Mutating a minibinder against a Moraxella DUF1963 protein

The target was a DUF1963 domain-containing protein from Moraxella, possibly just one domain of it: MTKKYLSFNKETPTQESILIGRKLQTGVYNVGGKELTLIFSIPVRSIKPLLVSLGFENIDNNLQKNISVYSFYDKKDYFLDFITYHGTDEEFLELVEKKNTQVLIDTDALAYNEDTFVISFNEQQCNSFFGDKPNFLQNENYEQLVNYNFLCQISANDLPDELQDLFYLNDAVGYIFLKNNLDSGIFFVQTT

The starting design was a 63-residue minibinder: MPTPEEVARAFEDRIRAAAAGQLTSRETIDLKQEINRYAFHAGYEPGDQKRLKAYIKEKYGLN

A model of the two together, with the target as the first chain:
Amino acid sequence: MTKKYLSFNKETPTQESILIGRKLQTGVYNVGGKELTLIFSIPVRSIKPLLVSLGFENIDNNLQKNISVYSFYDKKDYFLDFITYHGTDEEFLELVEKKNTQVLIDTDALAYNEDTFVISFNEQQCNSFFGDKPNFLQNENYEQLVNYNFLCQISANDLPDELQDLFYLNDAVGYIFLKNNLDSGIFFVQTT
Amino acid sequence: MPTPEEVARAFEDRIRAAAAGQLTSRETIDLKQEINRYAFHAGYEPGDQKRLKAYIKEKYGLN
């Protein structure tokens, strides 16, 4: 599967649109009771051919749902610490145990507003893409990810100015992995 | 609030070691997180953090 590079555009979404932004009132919480922000909404139906080509299962049972990425986001915190994983067991366990990020297959969606952008596929290469394999910033073996399959990465530097603090630092890269059966996934950030 | 120069100086020996390839990748990540955490508690916002990172890269060669 070749990389499908992304562009981020301010345009009126449709029901098929892949969206990135910030929805602060989600009803999804980490273990400590902090409400997580919905940052990424991917309608399963919009990427069905890609999911099939990547070997994901259970797609048709989820066609009316979204892959929803929830993440700790708080301008008043150094929240990068809460969402990073660079390949160690300690980081992975903390990420999973604290639930500071969650990838859910649900019916939530980003609303169109000033902070919302539509994601389109683009021929121009960048460091934000679906498919192929992750371009990790750290040279590790990532054995903790063995039960997950890579879906997409998003470089904060490719984002519109309005969203460049989405992962706190603009040189951070977010990674989305899914379980093969589409019951859940994992999201984390890396920096250099 | 300290300047990027003052923040970097607080970690100078480790920054120079990382830039010279004398730290492991893990040690370099830990250093960068410590610097960012220090700067945050000293009043840095994300834009200030970006300027700090640019300063360290330019002055010391550490990404």

The site lay mostly on target loops, which displayed the aromatic rings of Y78, H86 and Y168 among acidic residues such as D77 and D171. Nearby helices added D81 and E91. From the binder's second helix, R26 and R37 formed salt bridges with target E91 and D81, while I29, N36 and F40 lay against the loops. Its third helix brought P46 and Q49 to target Y168, and K53 to target D171.

All the structures and binding outcomes that follow came from computation, and none was measured. Each mutant was built on the running best, initially the starting design, and compared with it.

Mutant 1. Relative to the running best, D30->L made the binder an equivalent predicted binder of the target. Neither the aspartate nor the leucine held a steady contact from this spot on the second helix. A hydrogen bond from binder K53 to target T192 disappeared at no apparent cost, and D30 stayed.

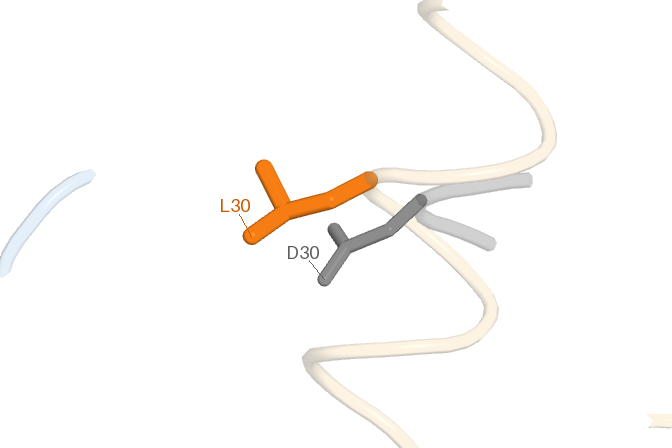
D30->L, with no target residue near enough to draw; in the close-ups, old side chains are gray, new ones orange and target residues blue. These views use one predicted model apiece and draw its polar contacts as dashes; the text goes by what most predictions agree on, which may be fewer bonds.

Mutant 2. Carrying K53->E, the binder was predicted to bind worse than the running best. From the third helix, the lysine had formed a salt bridge with target D171 and hydrogen bonded to target T192. The mutant could not be placed reliably, so its contacts were unknown. A glutamate facing an aspartate would presumably turn attraction into repulsion. K53 was kept.

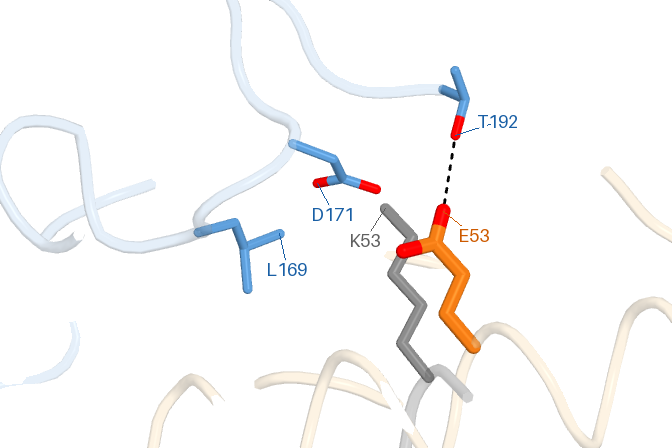
K53->E beside target L169, D171 and T192.

Mutant 3. In this binder, I29->R did not appreciably alter predicted binding. The isoleucine, on the second helix, had rested against target H86 and Q138. Arginine retained H86, perhaps through its aliphatic stem, but let go of Q138 and found no salt bridge. It was not adopted.

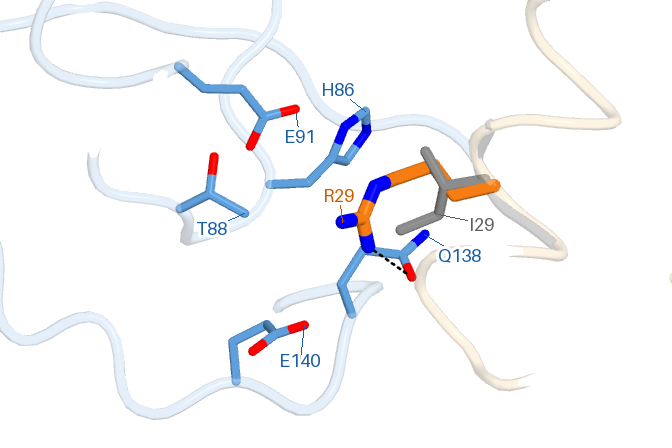
I29->R with target H86, T88, E91, Q138 and E140.

Mutant 4. Relative to the running best, I29->L made the binder a far better predicted binder of the target. Leucine touched the same target residues as isoleucine, H86 and Q138, and binder Q33 gained a hydrogen bond to target Y78. The side chains are isomers, but leucine branches farther from the backbone and sits more comfortably in a helix. A better fit may therefore explain a gain that the contacts alone hardly did. This mutant became the running best.

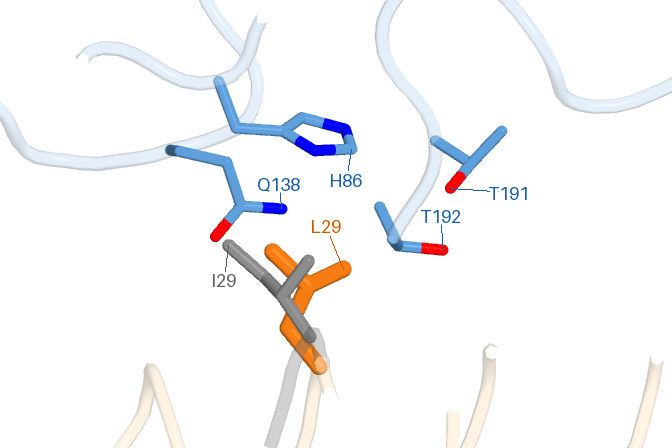
I29->L with target H86, Q138, T191 and T192.

Mutant 5. Carrying F40->I, the binder was expected to bind far worse than the running best. Late in the second helix, the phenylalanine had lain against target K76, D77 and Y78. With isoleucine, no trustworthy model of the complex emerged. A shorter, branched side chain probably could not cover that loop as a flat ring did, and F40 remained.

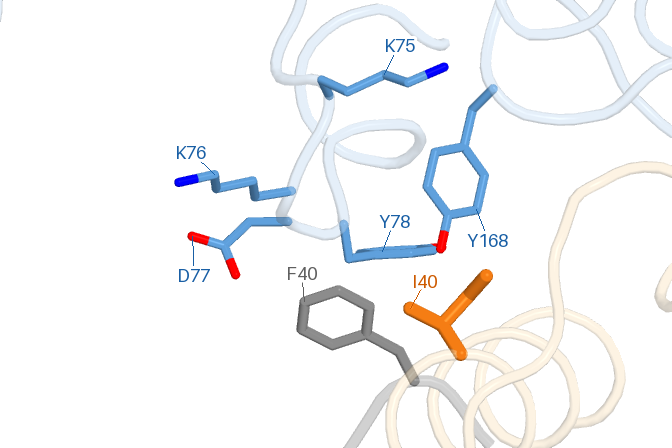
F40->I with target K75, K76, D77, Y78 and Y168.

Mutant 6. In this binder, Q49->L left predicted binding about where it was. Glutamine and leucine both reached from the third helix to target Y168 and L169, while the hydrogen bond from binder Q33 to target Y78 was lost. Those target side chains offer a greasy surface, yet added hydrophobicity was evidently not enough by itself. The running best stood.

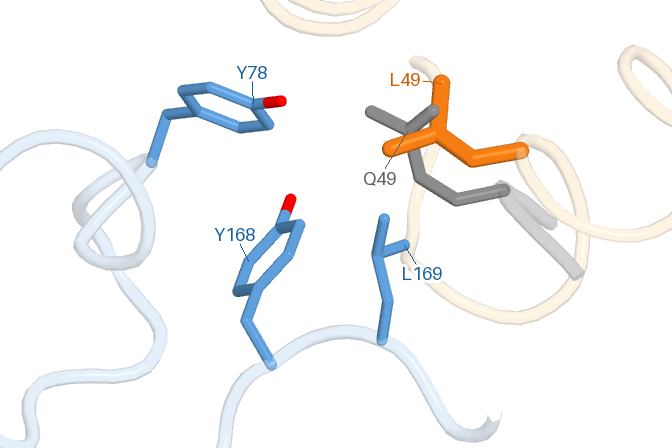
Q49->L with target Y78, Y168 and L169.

Mutant 7. Relative to the running best, R26->H made the binder a poorer predicted binder of the target. In the running best, this arginine near the start of the second helix formed salt bridges with target E91 and E140. Histidine touched target H86, T88 and E140 and hydrogen bonded to E140, but the salt bridges were gone. A short, mostly neutral ring seemed a weak substitute for a long cation, so R26 stayed.

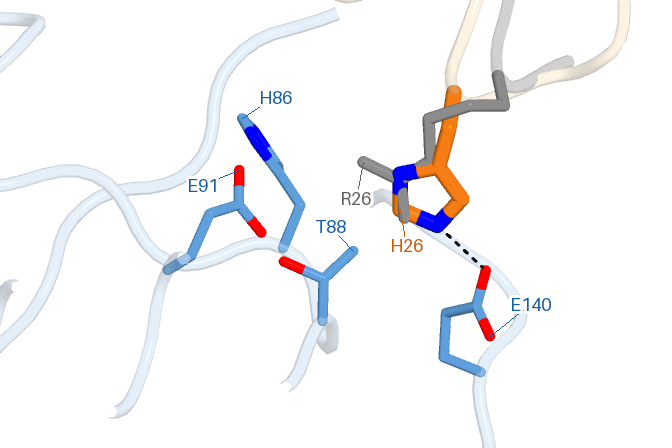
R26->H with target H86, T88, E91 and E140.

Mutant 8. Carrying K50->Y, the binder was computed to bind worse than the running best. Both side chains leaned from the third helix onto target N170. The hydrogen bond from binder Q33 to target Y78 vanished, but Q49->L had shed that bond without penalty, so the contacts did not explain the decline. Giving up a positive charge near an acidic surface may have contributed. K50 was retained.

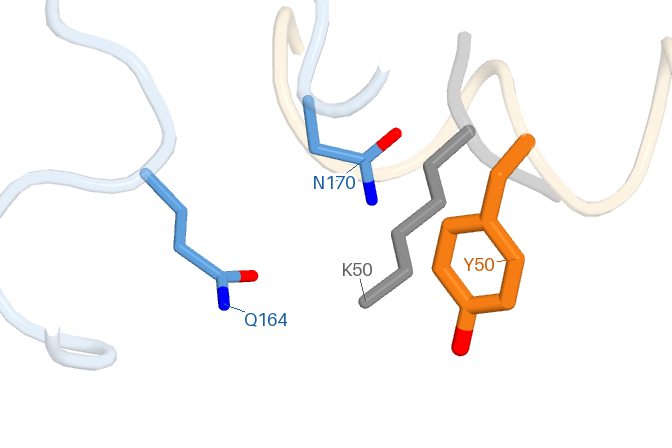
K50->Y with target Q164 and N170.

Mutant 9. In this binder, R26->F sharply reduced predicted binding. The arginine's salt bridges to target E91 and E140 were no longer possible, and the mutant had no dependable placement on the target. Phenylalanine offers carboxylates neither a charge nor a conventional hydrogen bond, which may be why it fared worse than histidine. It was set aside.

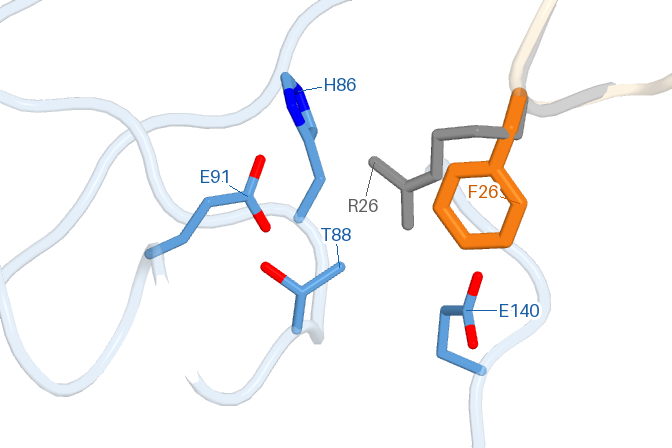
R26->F, with the mutant laid onto the earlier design's pose, beside target H86, T88, E91 and E140.

Mutant 10. Relative to the running best, R26->Q made the binder a far poorer predicted binder of the target. Glutamine gave up the salt bridges, hydrogen bonding to target T88 and touching target E90 instead. The interface shifted more widely: binder S25 found target E140 and binder Q33 moved from target Y78 to D81, while binder L29 and Q49 lost target Q138 and Y168, respectively. Polarity alone did not seem to replace arginine's charge and reach, and R26 again stayed.

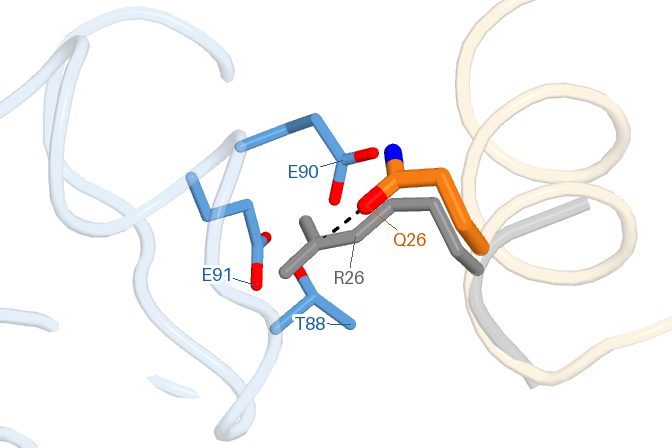
R26->Q, with the old binder laid onto the new pose, beside target T88, E90 and E91.

Mutant 11. Carrying N63->R, the binder was predicted to bind much like the running best. This was the binder's last residue, and neither side chain engaged the target steadily. Extra positive charge apparently achieved little without a partner nearby, and the mutation was not carried forward.

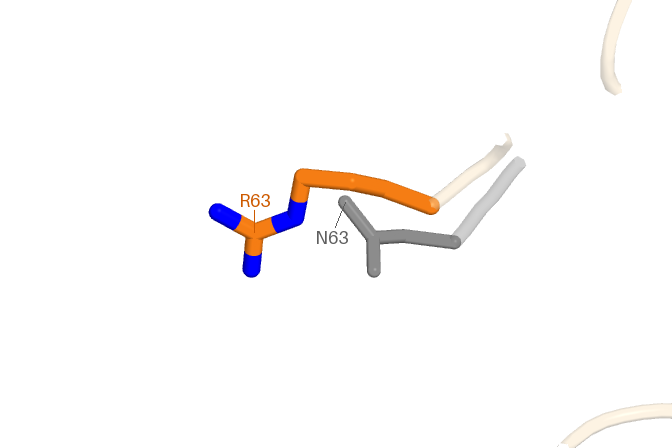
N63->R, with no target residue close enough to be drawn.

Mutant 12. In this binder, E45->L reduced predicted binding. The glutamate, in the loop between the second and third helices, had only grazed target Y168, and leucine made no lasting contact. So small a change at the interface did not account for the result, though an exposed loop may simply suit a polar residue better. E45 was kept.

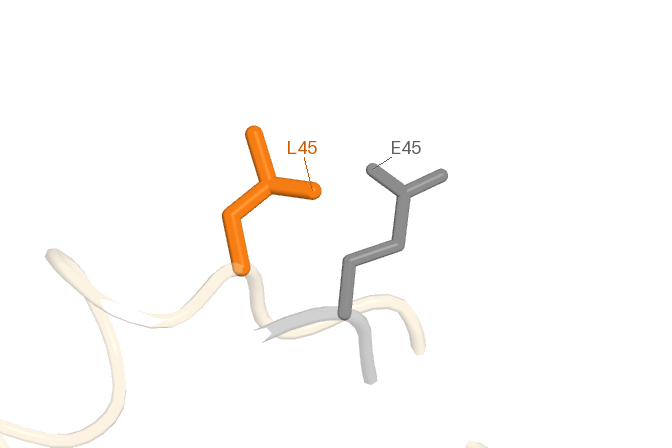
E45->L, for which no target residue lies near enough to show.

Mutant 13. Relative to the running best, L29->F made the binder a poorer predicted binder of the target. Phenylalanine held on to target H86 but lost the leucine's contact with target Q138. Since isoleucine had touched both and still trailed leucine, the precise shape probably mattered here, and a rigid ring fitted less well. L29 remained.

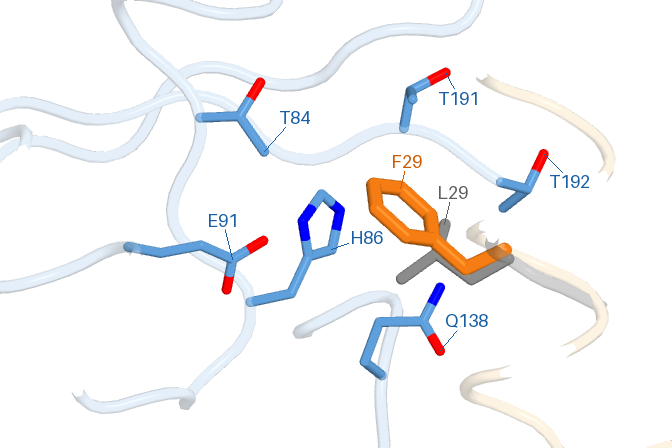
L29->F with target T84, H86, E91, Q138, T191 and T192.

Mutant 14. Carrying P46->A, the binder was expected to bind worse than the running best. At the start of the third helix, the proline had nestled against target D165 and Y168. Alanine merely brushed them, and binder Q33 lost its hydrogen bond to target Y78. Proline rings often pack well on aromatic faces and also stiffen the backbone, so either property may have been missed. P46 stayed.

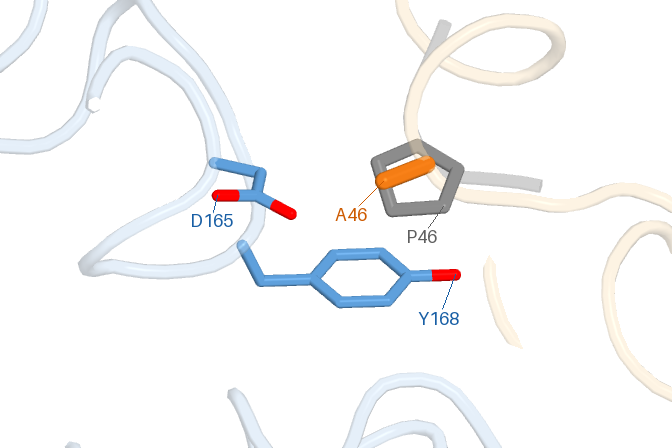
P46->A with target D165 and Y168.

Mutant 15. In this binder, Q49->M boosted predicted binding. Methionine met target Y168 and L169, just as glutamine and leucine had, so the identity of its partners did not explain the gain. It does combine glutamine's unbranched reach with leucine's nonpolar character, and that may have let it settle more closely onto the surface. This mutant, carrying L29 and M49, became the running best.

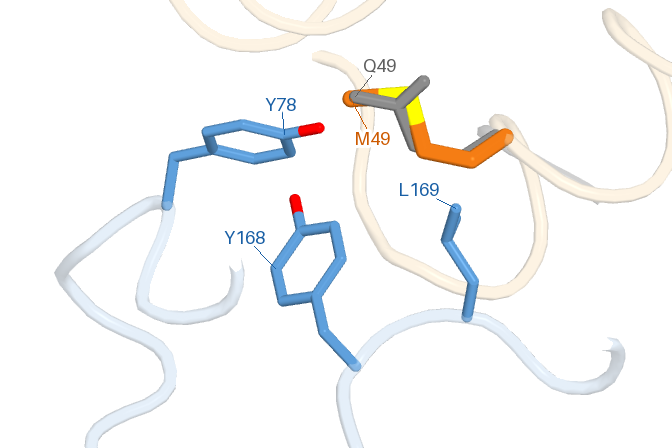
Q49->M with target Y78, Y168 and L169.

Mutant 16. Relative to the running best, K57->A made the binder an equivalent predicted binder of the target. Neither residue made a steady target contact from farther along the third helix. Binder K32 lost a hydrogen bond to the backbone of target T192, and binder F40 slipped off target K76, with little apparent consequence. The mutation was not kept.

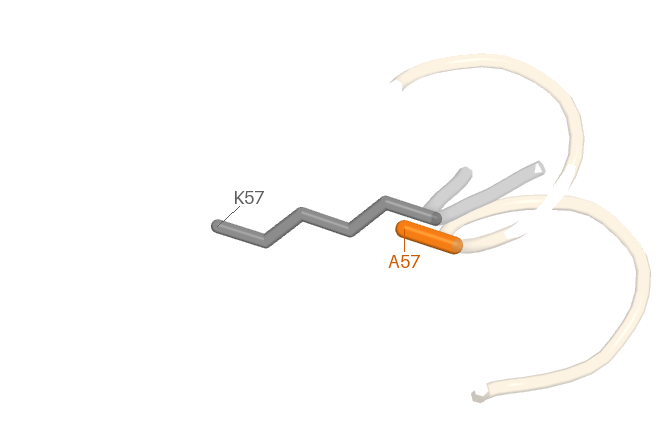
K57->A, with no target residue within drawing distance.

Mutant 17. Carrying H41->Y, the binder was predicted to bind better than the running best. The histidine, toward the end of the second helix, had made no steady contact. Tyrosine lay against target D77 and Y78 and hydrogen bonded to the Y78 backbone. Binder N36 also gained contact with target L169, and the backbone of binder Y44 bonded to target Y168. Hydrogen bonds from binder N36 to target Y78 and from binder K53 to target T192 were lost, but the longer, hydroxyl-tipped ring seemed to more than compensate. This mutant became the running best.

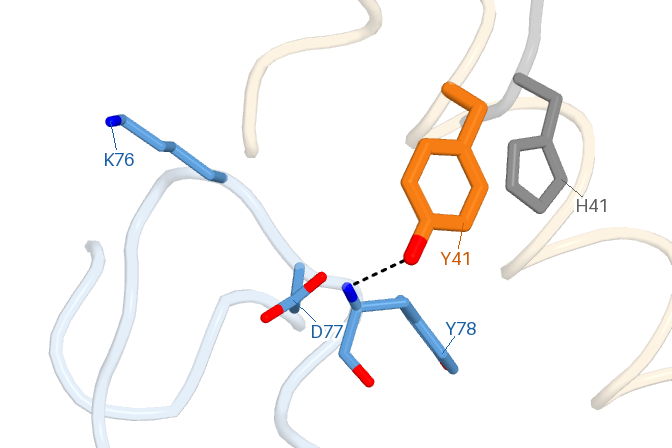
H41->Y with target K76, D77 and Y78.

Mutant 18. In this binder, F40->Y made no real difference to predicted binding. Tyrosine preserved the phenylalanine's packing on target D77, Y78 and Y168 and added hydrogen bonds to the backbone of target K75 and D77. It lost contact with target K76, however, and binder N36 came away from target Y78. Taken with the isoleucine result, this suggested that the ring mattered and the hydroxyl was optional. F40 stayed.

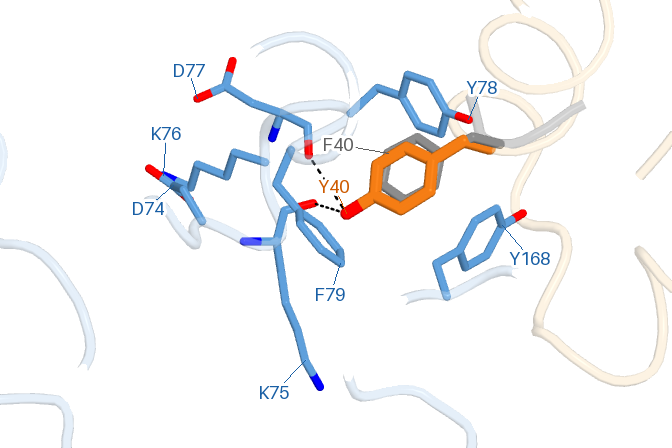
F40->Y with target D74, K75, K76, D77, Y78, F79 and Y168.

The overall best was mutant 17, which carried I29->L + Q49->M + H41->Y. It was predicted to bind far better than the starting design, and its interface was modelled with confidence.

Its sequence was: MPTPEEVARAFEDRIRAAAAGQLTSRETLDLKQEINRYAFYAGYEPGDMKRLKAYIKEKYGLN

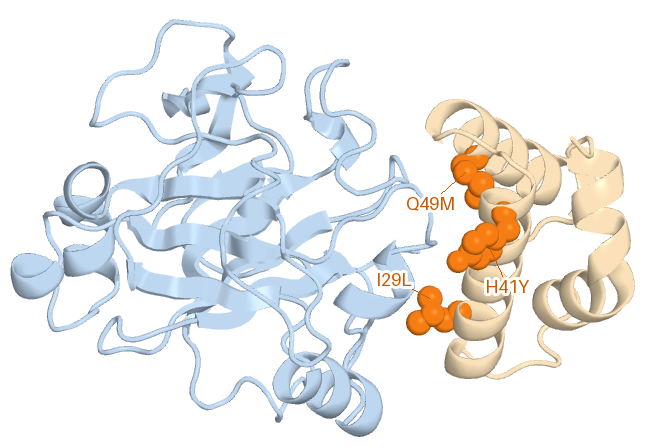
The whole final complex, with the target pale blue, the binder pale orange and the side chains that differ from the start as orange spheres.

So what did this target want? The predictions favored positive charges placed directly at its acids: binder R26 at target E91 and binder K53 at target D171. Binder R37 also paired with target D81, though it was never varied. They favored an aromatic ring at binder position 40 and a tyrosine at 41, both over target D77 and Y78. Among the nonpolar contacts, they preferred leucine at binder position 29 against target H86 and Q138, proline at 46 against target Y168, and methionine at 49 against target Y168 and L169.

On the binder, the predictions argued against a neutral residue at 26, an acid at 53, losing the ring at 40 or trimming the proline at 46. They also disfavored phenylalanine at 29, leucine at 45 and tyrosine at 50. The changes tried at 30, 57 and 63, which had no steady hold on the target, offered nothing.